# Nanobody interface review: an Enterobacteriaceae prophage protein

The target is a prophage protein from Enterobacteriaceae.

Target sequence: MRDIYHETIDRAFLALSHSENMLEILRIWLETLGDNERDKQKSRIATALITLLEPVIMELQEIDLLHDRYKEQHTGE

Starting nanobody, numbered sequentially along the chain: DVQLVESGGGLVQAGGSLRVSCAASGRTFFIFFLGWFRQAPGKEREFVAAISTYSDRTYYADSVKGRFTISRDSAKNTVYLQMNSLKPEDTAVYYCAALAFIRLRYLGNEDLYDYWGQGTQVTVSS

Predicted starting complex, target first:
Amino acid sequence: MRDIYHETIDRAFLALSHSENMLEILRIWLETLGDNERDKQKSRIATALITLLEPVIMELQEIDLLHDRYKEQHTGE
Amino acid sequence: DVQLVESGGGLVQAGGSLRVSCAASGRTFFIFFLGWFRQAPGKEREFVAAISTYSDRTYYADSVKGRFTISRDSAKNTVYLQMNSLKPEDTAVYYCAALAFIRLRYLGNEDLYDYWGQGTQVTVSS
Repeated sequence: MRDIYHETIDRAFLALSHSENMLEILRIWLETLGDNERDKQKSRIATALITLLEPVIMELQEIDLLHDRYKEQHTGE
Repeated sequence: DVQLVESGGGLVQAGGSLRVSCAASGRTFFIFFLGWFRQAPGKEREFVAAISTYSDRTYYADSVKGRFTISRDSAKNTVYLQMNSLKPEDTAVYYCAALAFIRLRYLGNEDLYDYWGQGTQVTVSS
């Protein structure tokens, strides 16, 4: 049975994967939108969602870097 | 696409200060980091600093921490590098670069930056 630390890290990486997938969907959506009036509101919505999502991804990637430091300090653990 | 234009380089005495700027234009919604690299004659290009365009988090190479400050004007898509306590070792061409992905592990990896400026020369005399 894996310890609580590694289970916590696994759950964080799953959340990161979902968040990165959401960002990719938003990028694809935003790329399909033009400068016409019909698309301007959609572009504002997509951009606002990216603005909310970016700090979530940043925090989860910081956890990934912290995990690397833990591995360096506890080689093989 | 995205265009990056640096300005503000020049000659400065050791211990002095200089501010370089980078204006980004084009499809900048896809840019998550703006940063600075530098290349001294005969050396490899090295990471200096980066700022997140959405959250304004800042990252620095160890060699410049405490001396350099990266900042951004979000309304103008412009990033600044304030360089204080300059040393002759800081002499280099300074390049602005843009990263179209969120990859904190690789902020210092020049190969992953999608867009580059032409560079601006900073010379620090002893």

Every structure and binding outcome here comes from computation, with no experimental measurement behind it.

## CDR3 and CDR2 along the target's Glu54 helix

I102L is predicted to improve binding. In CDR3, both isoleucine and leucine lie against the target's Leu23, Glu54, Ile57 and Met58, with a backbone hydrogen bond to Gln61. Since the partners are unchanged, moving the side-chain branch outward may simply fit this largely hydrophobic site better. The mutant becomes the incumbent, despite losing the contact from binder Phe32 to target Ile50 and the hydrogen bond from binder Tyr59 to target Glu62.

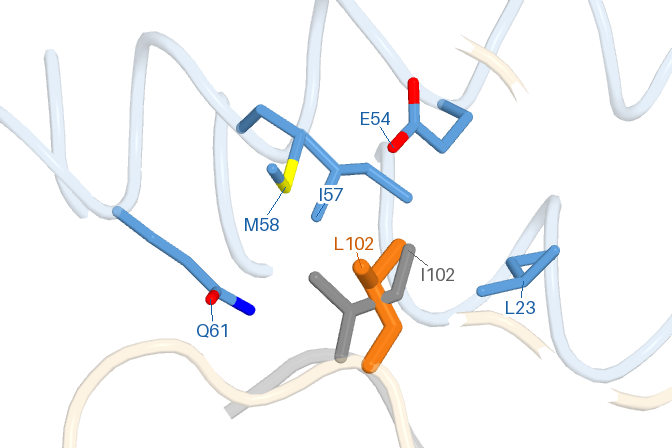
I102L beside target Leu23, Glu54, Ile57, Met58 and Gln61, with the old side chain in gray, the new one in orange and target residues in blue. The close-ups each come from a single predicted structure, whose polar contacts are dashed; the discussion ignores those that don't recur across predictions.

Once S55V is introduced, the modelled interaction weakens sharply. The CDR2 serine donates a hydrogen bond to the target's Glu54, whereas the valine mutant yields no reliable bound structure. Valine probably puts nonpolar bulk beside a carboxylate that needs a polar partner. Ser55 stays.

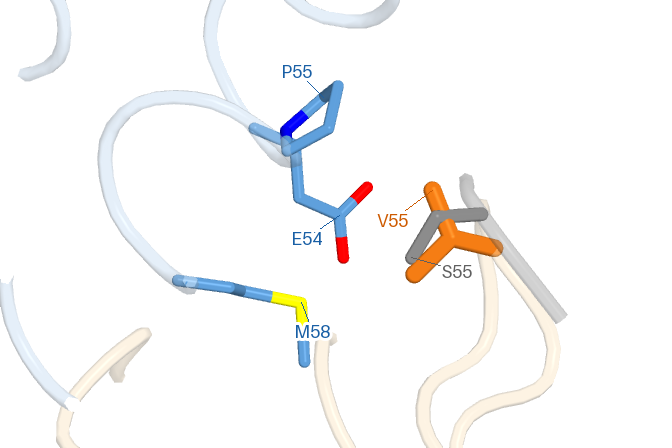
S55V with target Glu54, Pro55 and Met58.

With F29L+Y59F on the binder, predicted affinity rises above the incumbent's. Position 29 in CDR1 shifts from the target's Leu30 to Thr47, while position 59 in CDR2 still rests on target Met58. Binder Arg57 also gains packing and a salt bridge with target Glu62. Tyr59 had already lost its hydrogen bond, so its hydroxyl may have been expendable, but neither mutation can be credited alone. Both are carried forward.

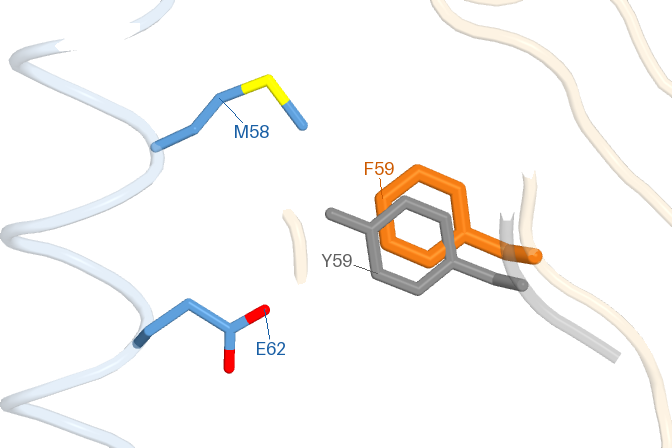
Y59F with target Met58 and Glu62.

L102M weakens binding in the prediction. Methionine reaches the same target residues as leucine and keeps the backbone bond to Gln61, but binder Arg57 and Phe59 both lose contact with target Met58. The longer, more flexible chain may unsettle the packing there, which suggests that shape matters as well as hydrophobicity. Leu102 is retained.

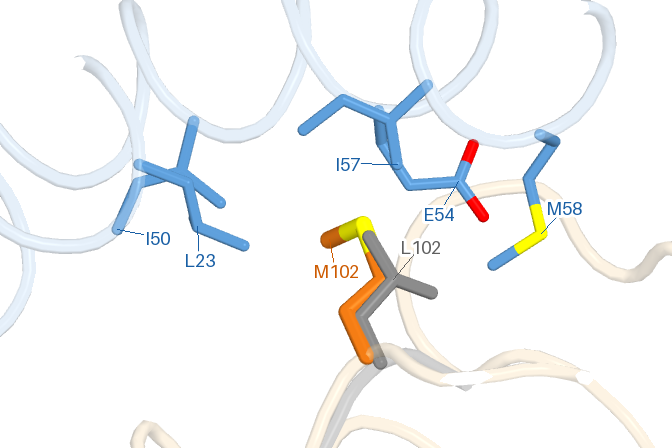
L102M among target Leu23, Ile50, Glu54, Ile57 and Met58.

After D56G, the computed interaction is essentially unaltered. Neither aspartate nor glycine at this CDR2 position makes steady contact with the target. Nearby, binder Tyr54 picks up target Thr47 and binder Ser55 adds a backbone hydrogen bond to target Glu54, while binder Phe59 leaves target Met58. These adjustments bring no clear benefit, and the incumbent stands.

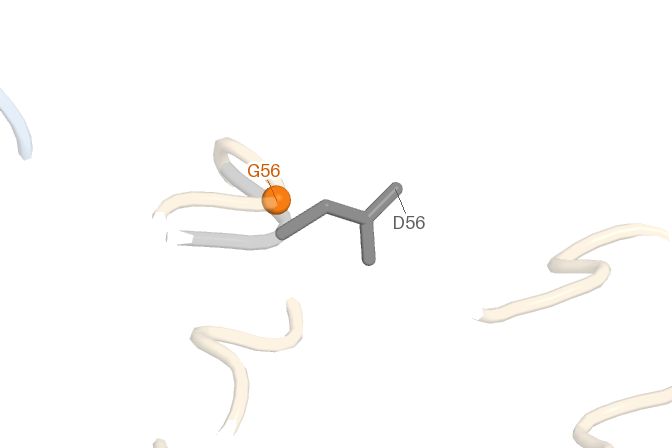
D56G, with no target residue close enough to be drawn.

Y54N lowers predicted affinity relative to the incumbent. The CDR2 tyrosine covers the target's Ile50, Thr51 and Glu54, while asparagine reaches only Glu54. It forms a hydrogen bond there, but binder Ser55 loses its own bond to that glutamate. Exchanging one polar partner for another apparently cannot make up for the missing ring, so Tyr54 stays.

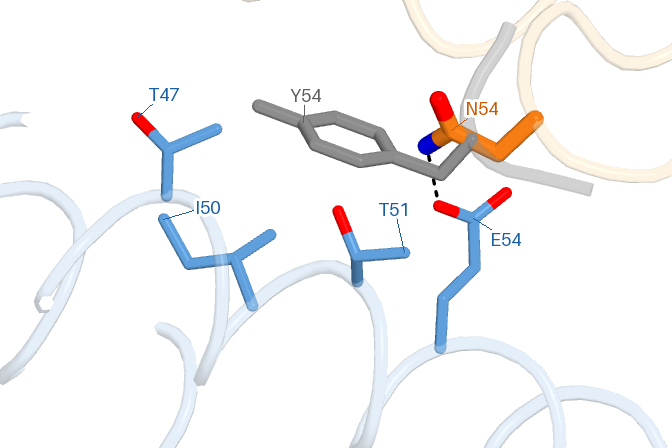
Y54N with target Thr47, Ile50, Thr51 and Glu54.

## The CDR1 patch and neighboring loops

F30Y is expected to weaken binding. In the incumbent, this CDR1 phenylalanine sits against the target's Leu30 and Glu31; tyrosine keeps only Glu31. The added hydroxyl makes the ring longer and more polar, which may displace it from the target leucine. The mutation is dropped.

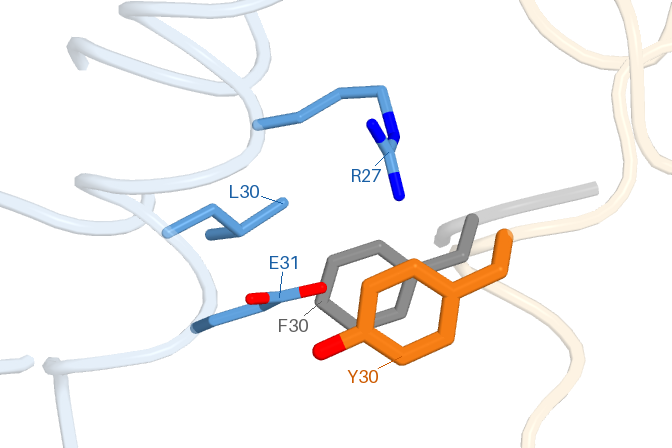
F30Y with target Arg27, Leu30 and Glu31.

When Y54D is introduced, the predicted interaction becomes much weaker. The tyrosine's packing on target Ile50, Thr51 and Glu54 gives way to a complex that cannot be modelled with confidence. Aspartate is about the size of asparagine yet fares worse, plausibly because it both removes the ring and brings a negative charge toward the target's Glu54. The incumbent is kept.

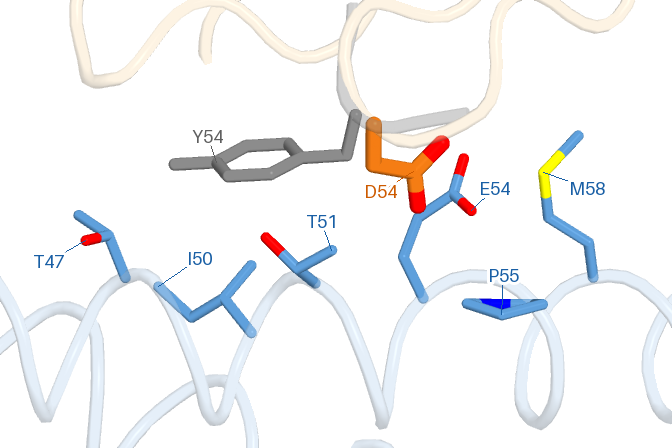
Y54D laid onto the earlier design's pose, near target Thr47, Ile50, Thr51 and Glu54.

With F32H, computed affinity roughly matches the incumbent's. The CDR1 phenylalanine touches target Leu23, Arg27 and Ile50. Histidine keeps Leu23, gives up Ile50 and hydrogen-bonds to Arg27 and Glu54. Binder Phe30 and Ser55 gain backbone bonds and Tyr54 reaches target Thr47, while binder Arg57 and Phe59 lose some packing. Polar gains seem to balance nonpolar losses at this mixed site, and Phe32 remains.

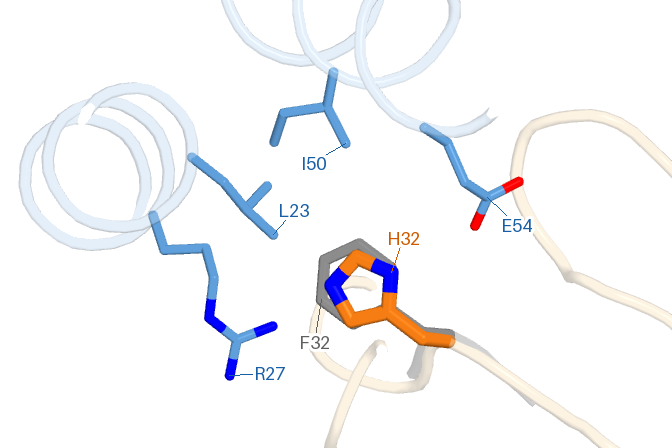
F32H with target Leu23, Arg27, Ile50 and Glu54.

F59K has little effect on predicted binding. Lysine trades the ring's contact with target Met58 for a salt bridge to target Glu62, while binder Arg57 stops packing against that glutamate. The charge pair may only replace what is lost, as salt bridges must pay for displacing water from both partners. Phe59 is kept.

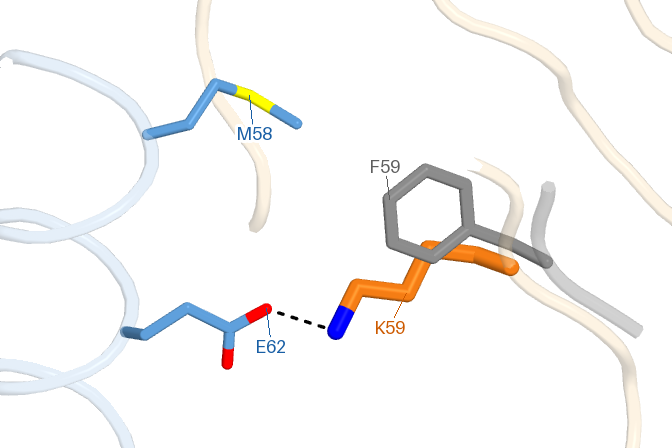
F59K with target Met58 and Glu62.

Once F30L is in place, the modelled interaction strengthens. Leucine keeps the phenylalanine's contacts with target Leu30 and Glu31 and adds target Arg27. Binder Tyr54 gains target Thr47, although binder Phe59 comes away from target Met58. A smaller, nonplanar hydrophobe seems to nestle better between the target leucine and the aliphatic stems of its charged neighbors. This mutant is the new incumbent.

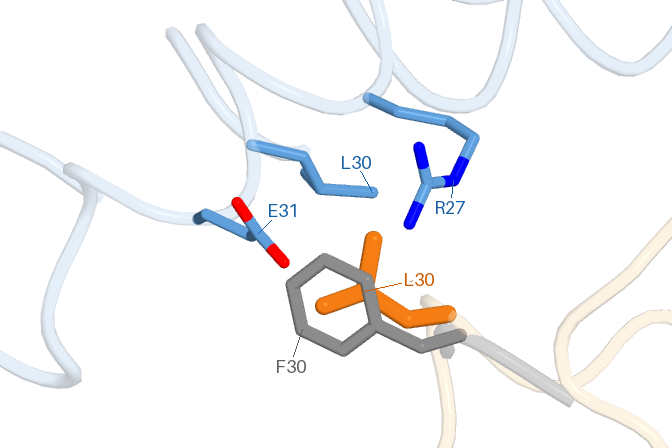
F30L with target Arg27, Leu30 and Glu31.

With L30D+R105K on the binder, predicted affinity falls below the incumbent's. Aspartate loses the leucine's hold on target Arg27, Leu30 and Glu31, and binder Leu29 and Tyr54 both leave target Thr47. In CDR3, lysine preserves the arginine's contact with target Leu65 and salt bridge to Asp68, but not its bridge to Asp64, perhaps because an amine spans less than a guanidinium group. Either mutation could account for the decline, and neither is adopted.

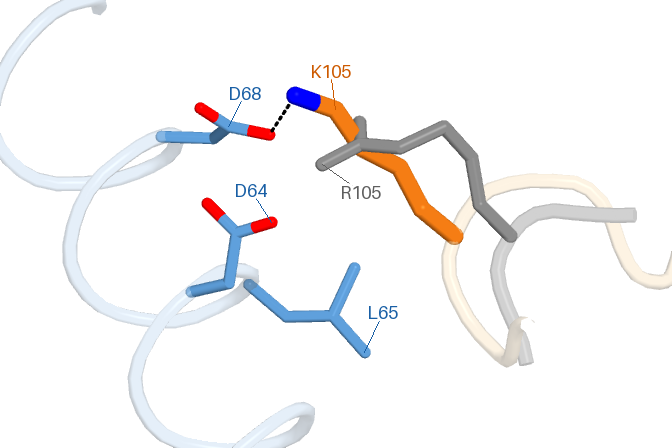
R105K with target Asp64, Leu65 and Asp68.

Y54F is predicted to weaken binding. Phenylalanine still covers target Ile50, Thr51 and Glu54 but no longer reaches Thr47. Binder Leu29 loses that threonine too, while binder Phe59 regains target Met58. The tyrosine hydroxyl has no identified hydrogen bond, so its value may lie in extra reach toward Thr47. Tyr54 stays.

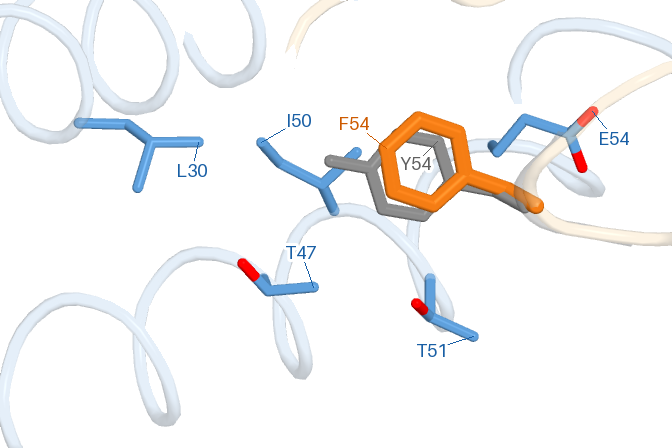
Y54F with target Leu30, Thr47, Ile50, Thr51 and Glu54.

## Around the target's Leu30, Glu54 and Met58

Once R27Y+L102T is introduced, the computed interaction weakens greatly. In the incumbent, binder Arg27 in CDR1 hydrogen-bonds to the backbone of target Leu30 and Leu33, and Leu102 occupies the site between target Leu23 and Met58. The mutant has no dependable docked arrangement. Tyrosine may be unable to reproduce the backbone bonds, and threonine may be too small and polar for its site, but their effects cannot be separated. Both are discarded.

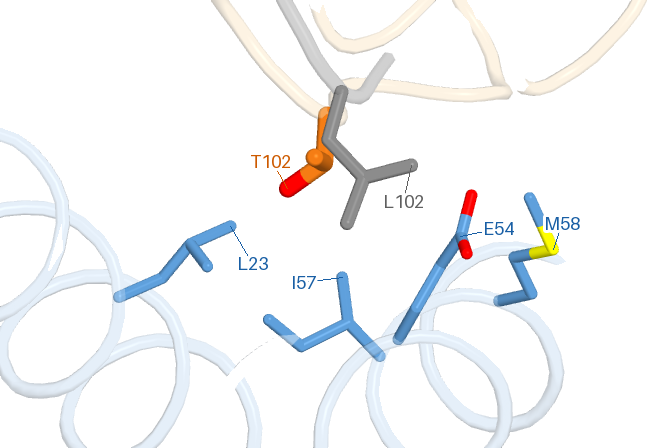
L102T with target Leu23, Glu54, Ile57 and Met58.

F33Y+Y54L leaves predicted affinity far below the incumbent's. Beforehand, Phe33 in CDR1 rests on target Met58 and Tyr54 spans target Thr47, Ile50, Thr51 and Glu54; afterward, the binder cannot be placed reliably. Losing the ring at 54 fits the earlier results there, though a new hydroxyl near the methionine could also contribute. The incumbent is unchanged.

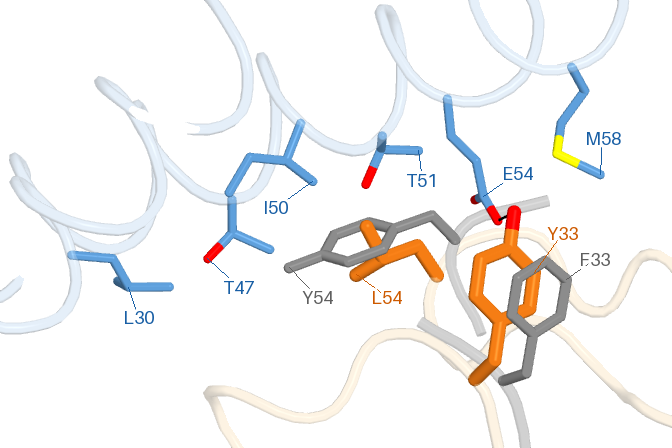
Y54L+F33Y with target Thr47, Ile50, Thr51, Glu54 and Met58.

L104D severely weakens binding in the model. This CDR3 leucine lies across the target's Met58, Gln61 and Glu62, and its backbone hydrogen-bonds to Gln61. With aspartate, no credible complex emerges. The likely costs are lost hydrophobic cover for Met58 and repulsion from Glu62, so Leu104 is retained.

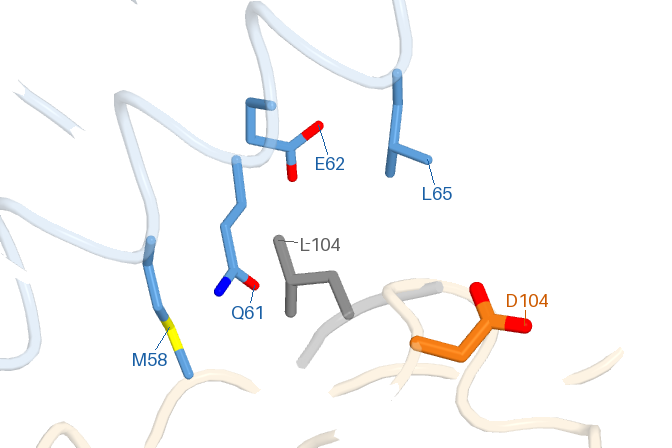
L104D laid onto the earlier design's pose, beside target Met58, Gln61, Glu62 and Leu65.

After L30E, the predicted interaction weakens. Like aspartate, glutamate makes no lasting contact where the binder's leucine meets target Arg27, Leu30 and Glu31, and binder Tyr54 again loses target Thr47. No salt bridge to the target's Arg27 appears. This single mutation suggests that the patch prefers nonpolar packing to an acid, which target Glu31 may also repel. The leucine stays.

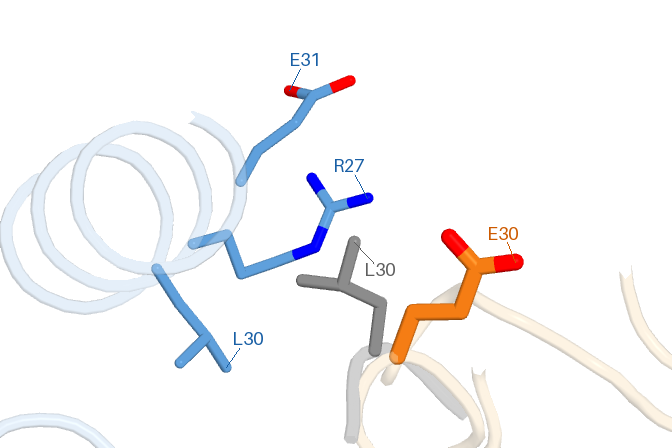
L30E with target Arg27, Leu30 and Glu31.

With Y54N+L102Q, computed affinity drops far below the incumbent's. Amides replace both the ring over target Ile50 and Thr51 and the leucine against target Leu23, Ile57 and Met58, and the bound position becomes uncertain. Y54N alone was less damaging in an earlier incumbent, so glutamine probably adds to the harm, although it is never tested alone. Neither mutation is kept.

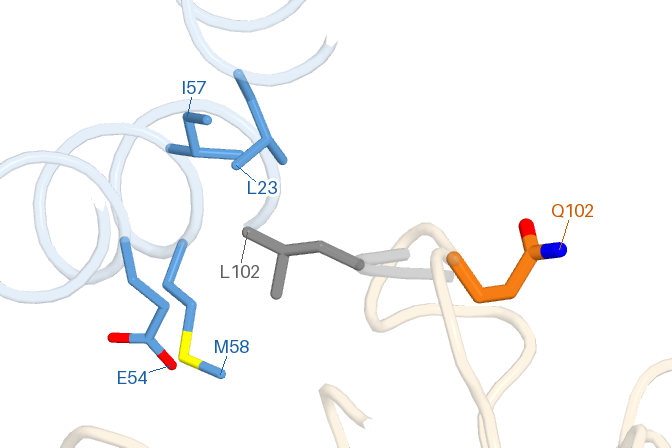
L102Q laid onto the earlier design's pose, among target Leu23, Glu54, Ile57 and Met58.

S52H is predicted to weaken binding drastically. The CDR2 serine hydrogen-bonds to the target's Glu54, while the histidine mutant gives no trustworthy model of the complex. Histidine can donate a hydrogen bond too, so its bulk or geometry is the likelier problem. Ser52 remains.

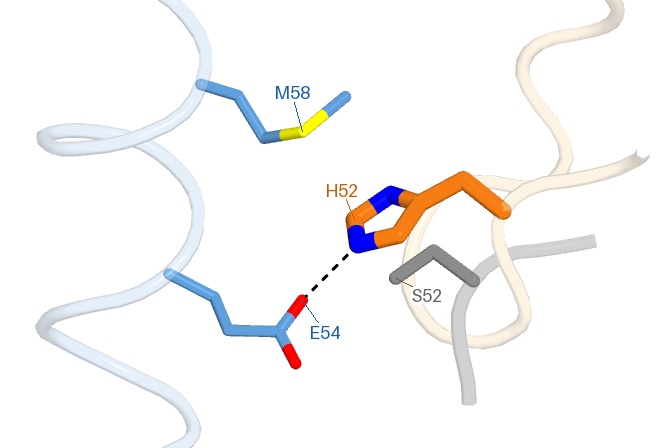
S52H with target Glu54 and Met58.

## What the predictions favor against this target

The best design carries F29L+F30L+Y59F+I102L. It is predicted to bind far better than the starting nanobody, with moderate confidence in the modelled interface.

Final sequence: DVQLVESGGGLVQAGGSLRVSCAASGRTLLIFFLGWFRQAPGKEREFVAAISTYSDRTFYADSVKGRFTISRDSAKNTVYLQMNSLKPEDTAVYYCAALAFLRLRYLGNEDLYDYWGQGTQVTVSS

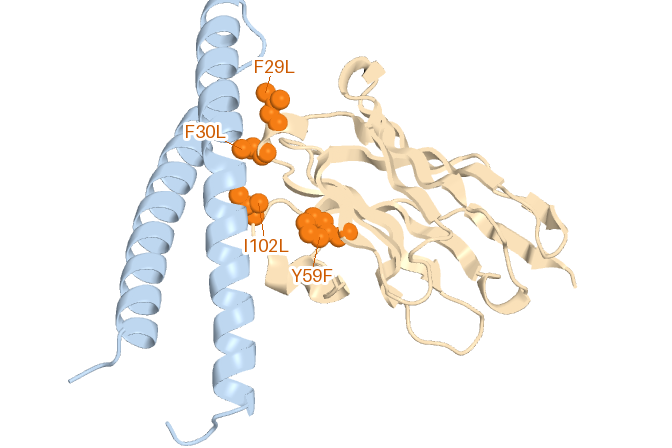
The whole final complex, with the target in pale blue, the binder in pale orange and side chains that differ from the start as orange spheres.

The predictions favor well-fitted hydrophobic side chains against the target's helices. Leucine at binder 102 suits the site around target Leu23, Ile57 and Met58 better than isoleucine or methionine. Leucine at 104 covers target Met58, Gln61 and Glu62, and both positions make backbone bonds to Gln61. At binder 30, leucine outperforms the aromatic and acidic residues tried. At binder 54, tyrosine is preferred for the stretch from target Thr47 to Glu54, even over phenylalanine.

The target's Glu54 appears to want small hydrogen-bond donors, supplied by binder Ser52 and Ser55. Around this center, binder Arg57 pairs with target Glu59 and Glu62, Arg103 with Glu20, and Arg105 with Asp64 and Asp68, while binder Arg27 bonds to the target backbone. These arginines are reasonable to keep, as are binder Phe33 on target Met58 and Leu29 on target Leu30 and Thr47, though none is tested in isolation.

Binder positions 32, 56 and 59 tolerate the alternatives tried, and the new polar contacts there bring no clear predicted gain. The predictions argue against acids at binder 30, 54 and 104, larger side chains in place of serines 52 and 55, and, less directly, polar replacements for Leu102.